# Tuning a nanobody against the toxin CcdB

The target was the toxin CcdB from Burkholderiales, a member of a family best known for poisoning bacterial DNA gyrase.

Target sequence: MARFDVYRHPDTALRKLTPYLLDVQNNFIDRVASRVVIPLRHAAAFGPRMRDLNPLFDIAGEDVVLDSAALAAFPAAGLKQPVASLLTHRDDIVVALDTLFGSY

Starting nanobody: QWQLVESGGGLVQAGGSLRLSCTASGFPISKYINGWYRQTAGNEREWVAFIHPGDATLYADSVKGRFTISRDNAKNTVYLQMNSLKPEDTAVYYCATILDLITGEASWGQGTPVTVSS

The predicted pose of the binder on its target:
Amino acid sequence: MARFDVYRHPDTALRKLTPYLLDVQNNFIDRVASRVVIPLRHAAAFGPRMRDLNPLFDIAGEDVVLDSAALAAFPAAGLKQPVASLLTHRDDIVVALDTLFGSY
Amino acid sequence: QWQLVESGGGLVQAGGSLRLSCTASGFPISKYINGWYRQTAGNEREWVAFIHPGDATLYADSVKGRFTISRDNAKNTVYLQMNSLKPEDTAVYYCATILDLITGEASWGQGTPVTVSS
Repeated sequence: MARFDVYRHPDTALRKLTPYLLDVQNNFIDRVASRVVIPLRHAAAFGPRMRDLNPLFDIAGEDVVLDSAALAAFPAAGLKQPVASLLTHRDDIVVALDTLFGSY
Repeated sequence: QWQLVESGGGLVQAGGSLRLSCTASGFPISKYINGWYRQTAGNEREWVAFIHPGDATLYADSVKGRFTISRDNAKNTVYLQMNSLKPEDTAVYYCATILDLITGEASWGQGTPVTVSS
């Protein structure tokens, strides 16, 4: 379990809504029972994107969009067997977080 | 208070059409993912369709090409146009507004029954 790991949504019924969850929690914050996650949604279903807030990624041949404004805490115990990592896209994800919260 | 009220259900012969409506009060549907689910007795609710704030739509394979979800933001109403109905489409149809994309928490209507006779 590491920051920028990608998980399939653990509830199969919810995968049509939210196929993946992206872990965005700082690795040094590990004493909490939850991780902050952001939904990765199918790009075809997302609609108009804000370039900086909603970056586009490829996960296993699927185009997905980071729905940054829909972030939430998720039980760490439900995040098992990551299927990918977006660590190589860290800068785009950090820009999305900065856009969401308004840097400074 | 947030409410969703479905209407338009009823009895129809196979091959026929129905249009379901879902009117929301207490919140604007334009900001949310809205959807239709259906349920037969003794089974879990089955997802049918979603419409996103940008009007992108997604359908279950069993209804693609036959059902169309739409909305009228001015009337705060979501529709499901159901064409080429089959007996297996018989269910109670529920309107939903998705409140939480991660947990799937939703506001639900009370349901409208649809019966498709052969």

Residues are numbered sequentially along each chain, not by an antibody scheme. The site on CcdB included a helical stretch carrying Ala13, Leu14, Lys16 and Leu17, and a largely hydrophobic strand surface made of Leu21, Val37, Pro39, Ala72 and Phe74. Other site residues included His9, Asp11 and Thr18 in loops, Arg41 on a strand and Ala45 in a helix.

All structures and binding outcomes here were computed, and none was measured in an experiment. Each round applied one or more mutations to the baseline, meaning the best design up to that point.

Round 1. I102A shortened the binder's Ile102, a CDR3 residue that rested against target Leu21, Pro39, Ala72 and Phe74 and made a backbone hydrogen bond to His9. Given this mutation, the binder was predicted to bind worse. No reliable pose emerged, but alanine probably gave up hydrophobic contact that this design had no way to replace. The starting design remained the baseline.

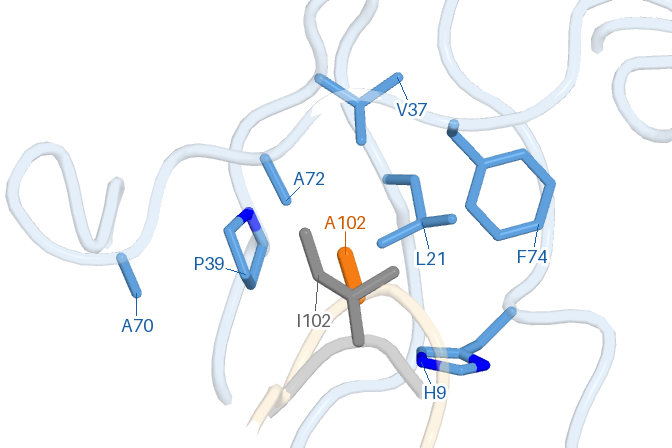
I102A, with the old side chain in gray, the new one in orange and target residues including His9, Pro39 and Phe74 in blue. Throughout, dashed lines are the polar contacts of just the one model drawn; the description keeps to bonds found in a majority of the models.

Round 2. G54L added a side chain at the binder's Gly54 in CDR2, which only grazed target Pro48. The variant's predicted binding fell far short of the baseline, and it was dropped. It could not be placed on the target with confidence. Glycine permits backbone shapes that other residues resist, so leucine may have strained the loop, or simply lacked room.

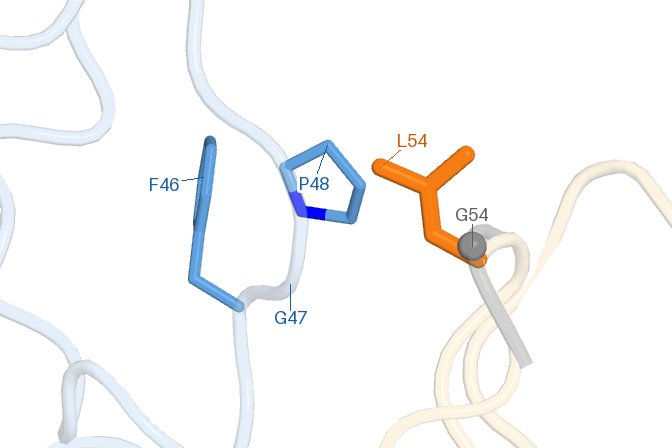
G54L beside target Phe46, Gly47 and Pro48.

Round 3. I33W, H52I and D100S touched all three CDRs. The binder's Ile33 lay against target Leu17, while its Asp100 had no lasting contact. Its His52 hydrogen-bonded to target Arg41 and to the backbone of Ala45, against which it also packed. Were the binder to take on all three, the computed result would be a large loss of binding, so none was kept. There was no dependable pose to inspect. Crowding by tryptophan and the loss of histidine's hydrogen bonds were both plausible causes, but the round could not separate them.

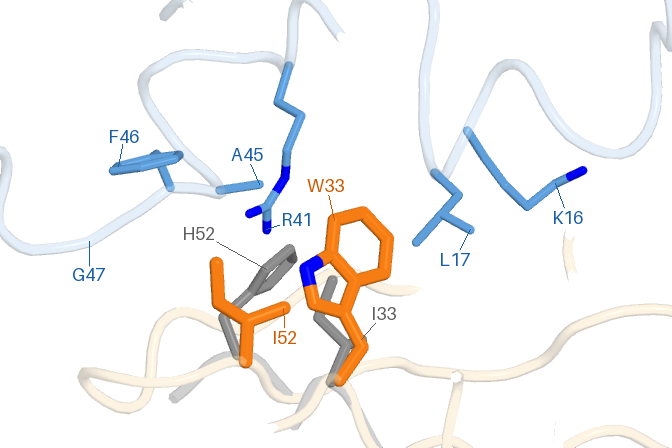
H52I and I33W, laid onto the earlier design's pose, near target Lys16, Leu17, Arg41 and Ala45.

Round 4. I102M replaced the binder's Ile102, on the hydrophobic patch around target Pro39 and Phe74, with methionine. This mutation was expected to lower affinity sharply and was discarded. The model found no convincing complex. Methionine is hydrophobic too, but longer, unbranched and more flexible, which suggested that the patch was sensitive to shape.

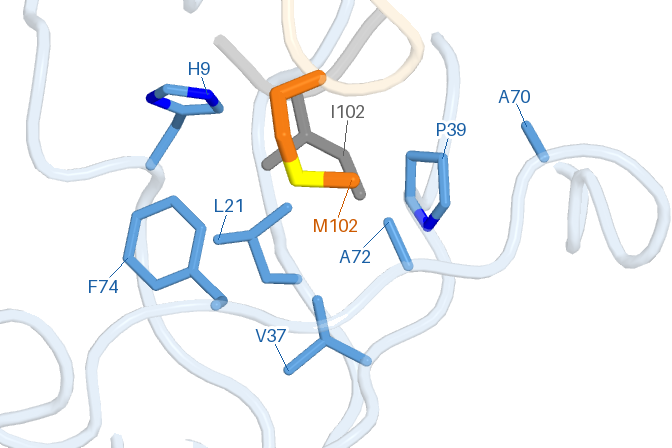
I102M among target Leu21, Val37, Pro39, Ala72 and Phe74.

Round 5. I33E, H52F and I102L altered the binder residues facing target Leu17, Arg41 and the strand patch, respectively. Incorporating them was predicted to reduce affinity greatly, and the baseline stood. With no trustworthy pose, each mutation remained a suspect: glutamate brought charge to a hydrophobic contact, phenylalanine could not make histidine's hydrogen bonds, and leucine shifted the branch point of a closely packed side chain.

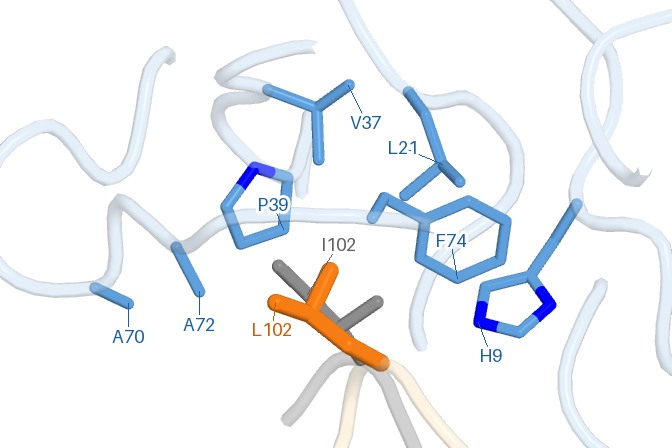
I102L with target His9, Leu21, Pro39, Ala72 and Phe74.

Round 6. F50V shrank the binder's Phe50 in CDR2, which leaned on Lys16 and Leu17 of the target helix. With valine there, the binder was predicted to bind far worse, so phenylalanine stayed. The variant had no well-defined position on the target. Valine was probably too short to cover the surface that the aromatic ring had reached.

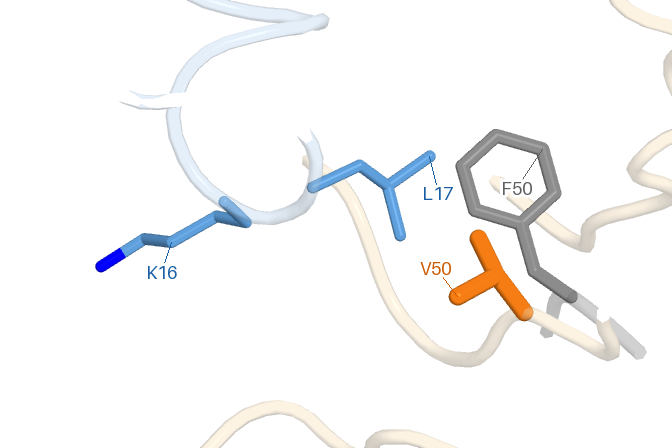
F50V next to target Lys16 and Leu17.

Round 7. H52E put an acidic residue in place of the binder's His52, the hydrogen-bond partner of target Arg41 and Ala45. The variant's modelled binding outperformed the starting design, and it became the baseline. Glu52 formed a salt bridge with Arg41 and packed against target Leu17, and the pairing of opposite charges was the likely source of the gain. The surrounding interface shifted too. Binder Trp47 and Phe50 picked up target Ala13, and binder Leu58 reached Lys16. Meanwhile, binder Phe50, Ala56 and Ile98 let go of target Lys16, Ala45 and Leu17, respectively.

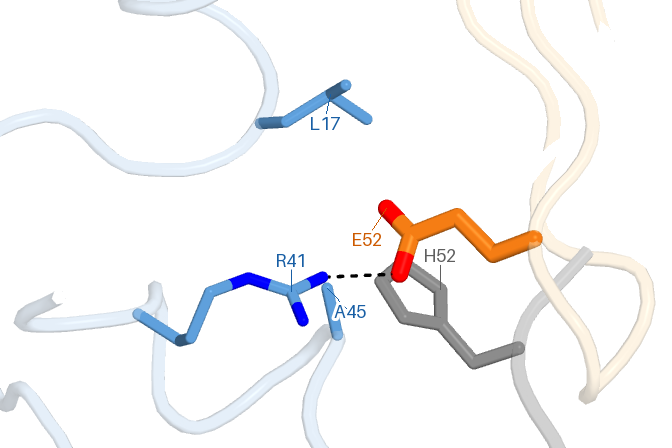
H52E with target Leu17, Arg41 and Ala45.

Round 8. E52L, L101K and I102V came together. In the new baseline, binder Glu52 paired with target Arg41, and binder Leu101 lay against Leu17 and Arg41. Binder Ile102 covered the strand patch and, like Leu101, made a backbone hydrogen bond to target His9. Taking on this set led to a large predicted loss of binding, and it was rejected. No credible pose was found. Removing the salt bridge while placing a positive lysine near Arg41 seemed a likely cause, though no single mutation could be blamed.

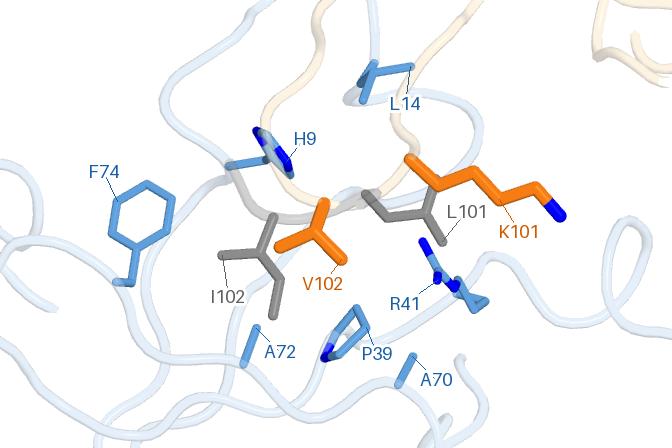
I102V and L101K with target His9, Leu14, Pro39, Arg41 and Phe74.

Round 9. E52R reversed the charge of the binder's Glu52, which touched target Leu17 and bridged to Arg41. The mutation was expected to lower affinity steeply, so glutamate was retained. The complex could not be modelled reliably, but the simplest reading was that attraction had become repulsion between bulky arginines.

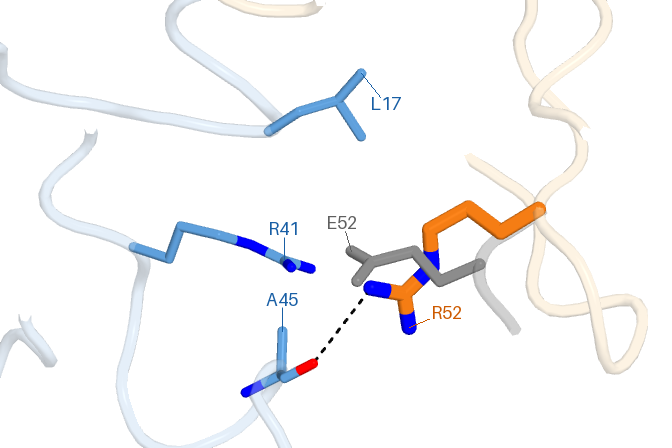
E52R near target Leu17, Arg41 and Ala45.

Round 10. D100S removed a negative charge from CDR3, where the binder's Asp100 only brushed target Ala72. Incorporating it was predicted to boost affinity, and it joined H52E in the baseline. Ser100 made only glancing contact with target Leu14, and binder Ile102 lost touch with target Leu21, so the contacts did not explain the gain. A small neutral residue may have suited the loop better. The result also hinted that D100S had not been the trouble in round 3.

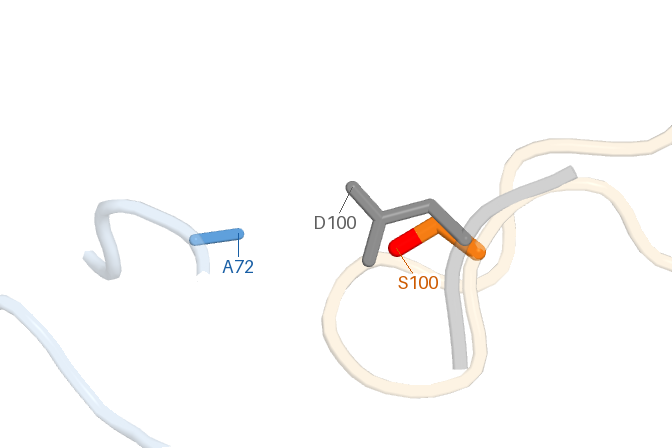
D100S beside target Ala72.

Round 11. E52L, this time alone, replaced the binder glutamate that contacted target Leu17 and Arg41. Given this mutation, the binder was predicted to bind less well, and the baseline kept Glu52. Leucine still packed against Leu17 but could not form the salt bridge. That supported the idea that the charge pair contributed something beyond packing.

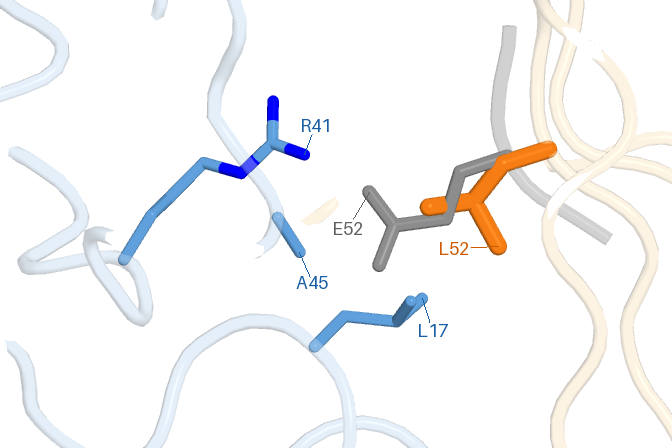
E52L with target Leu17, Arg41 and Ala45.

Round 12. E52L, I102R and A106R changed the binder's partner for target Arg41, its residue on the strand patch, and its Ala106, a CDR3 residue with no consistent contact. Were the binder to adopt them, the modelled result would be a severe loss of binding, so they were set aside. The pose was too uncertain to read. Forcing a long, charged arginine onto the hydrophobic patch was a likely problem, although its effect was not isolated.

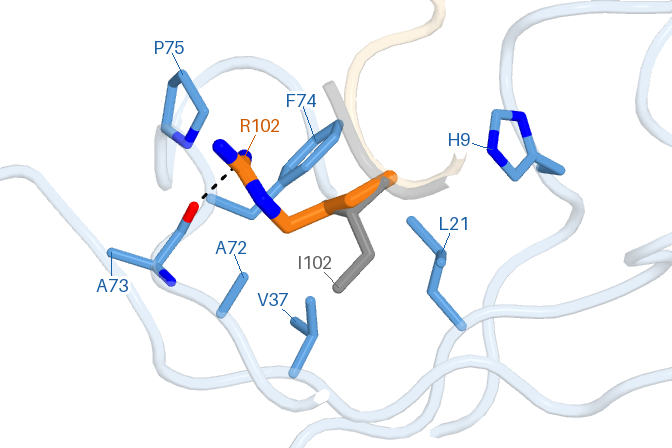
I102R among target His9, Leu21, Val37, Ala72 and Phe74.

Round 13. I102V trimmed one carbon from the binder's Ile102, which now touched target Val37, Pro39, Leu71, Ala72 and Phe74. The mutation was expected to raise affinity, and it was carried forward. Val102 lost the contact with Leu71 but kept the others, along with the backbone hydrogen bond to target His9. No new contact accounted for the gain. Valine branches next to the backbone as isoleucine does, and it may have offered a similar shape with an easier fit.

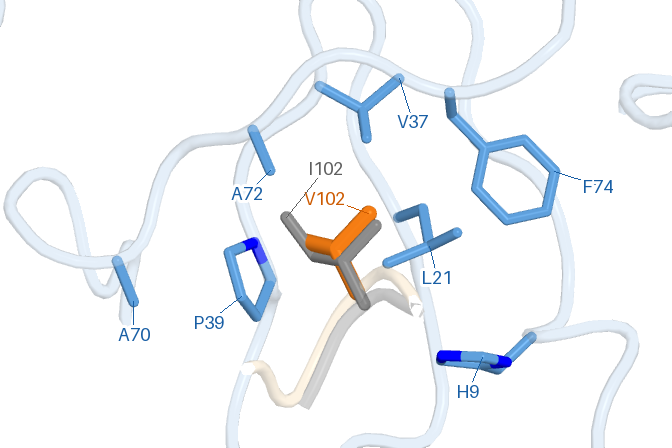
I102V with target His9, Val37, Pro39, Ala72 and Phe74.

Round 14. I98L, S100G and L101I all fell in CDR3. Binder Ile98 had no stable contact, and Ser100 skimmed target Ala72. Binder Leu101 touched target Leu17 and Arg41 while its backbone bonded to His9. Incorporating the three was predicted to leave affinity about the same, and the baseline was unchanged. Leu98 grazed target Leu14 and Leu17, and Gly100 made no lasting contact. Ile101 held on to His9 and Leu17 but traded Arg41 for Thr18 and Pro39. These modest changes may each have been neutral, or they may have offset one another.

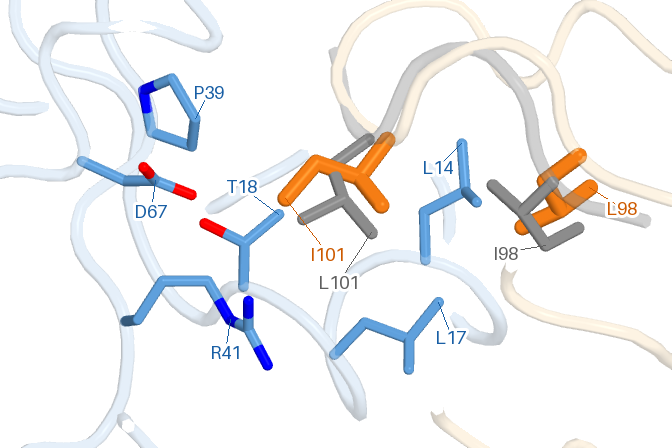
L101I and I98L with target Leu14, Leu17, Thr18, Pro39 and Arg41.

Round 15. D55G removed the side chain of the binder's Asp55, a CDR2 residue with no persistent target contact. The variant's computed binding roughly paralleled the baseline, and it was not adopted. Gly55 did not engage the target either, so the position probably contributed little to the interface.

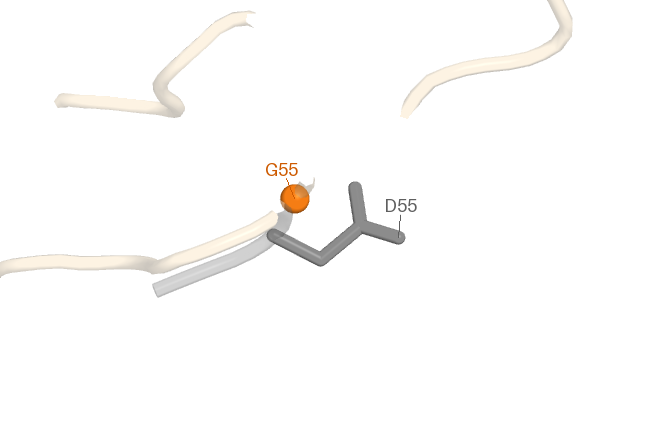
D55G, with no target residue close enough to be drawn.

Round 16. E52L, V102A and A106K were combined. Binder Glu52 held target Arg41 and Leu17, binder Val102 sat on the strand patch, and binder Ala106 had no regular partner. Taking on this set brought a predicted improvement in binding, and it became the baseline. Lys106 formed a new salt bridge with target Asp11. Leu52 kept only Leu17, while Ala102 kept Pro39 and the backbone bond to His9. Binder Phe50 and Ile98 gained target Leu14, and binder Leu101 moved from Leu17 to Thr18. Leucine at 52 and alanine at 102 had each been unfavorable alone in earlier designs, so the new salt bridge and the repacking plausibly outweighed their costs. A106K was never tried alone, however, so the gain could only be assigned to the combination.

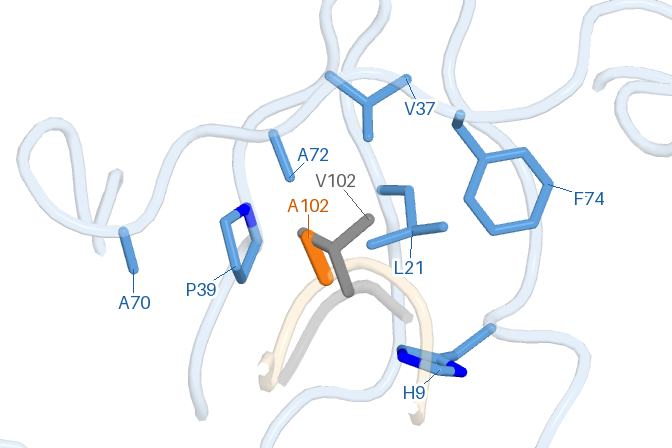
V102A with target His9, Val37, Pro39, Ala72 and Phe74.

The best design overall came from round 16 and differed from the start by H52L, D100S, I102A and A106K. Its predicted binding was far better than the starting nanobody's, and its interface was modelled with confidence.

Final sequence: QWQLVESGGGLVQAGGSLRLSCTASGFPISKYINGWYRQTAGNEREWVAFILPGDATLYADSVKGRFTISRDNAKNTVYLQMNSLKPEDTAVYYCATILSLATGEKSWGQGTPVTVSS

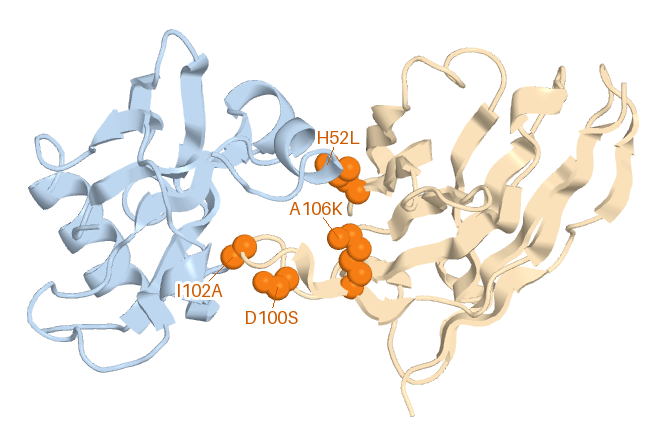
The final complex, with the target in pale blue, the binder in pale orange and the side chains that differ from the start as orange spheres.

Taken together, the predictions favored a binder that covered the target helix from Ala13 to Leu17 with hydrophobic side chains. In the final design these were Ile33, Trp47, Phe50, Leu52, Leu58 and Ile98, and at position 50 the large ring was much preferred to valine. In CDR3, binder positions 101 and 102 made backbone hydrogen bonds to target His9. An aliphatic residue suited 101, and a compact hydrophobic one suited 102, where valine improved on isoleucine and alanine succeeded only alongside other mutations. At 100, serine was favored over aspartate.

The predictions also favored pairing with one of the target's charges, either through binder Glu52 against Arg41 or, in the final combination, binder Lys106 against Asp11. Having both at once was never tested. They argued against arginine at 52, leucine in place of Gly54 and methionine at 102, and, less certainly because other mutations came with them, against positive charges at 101 and 102. Giving up a salt bridge or much of the packing at 102 was tolerated only when the design gained contacts elsewhere.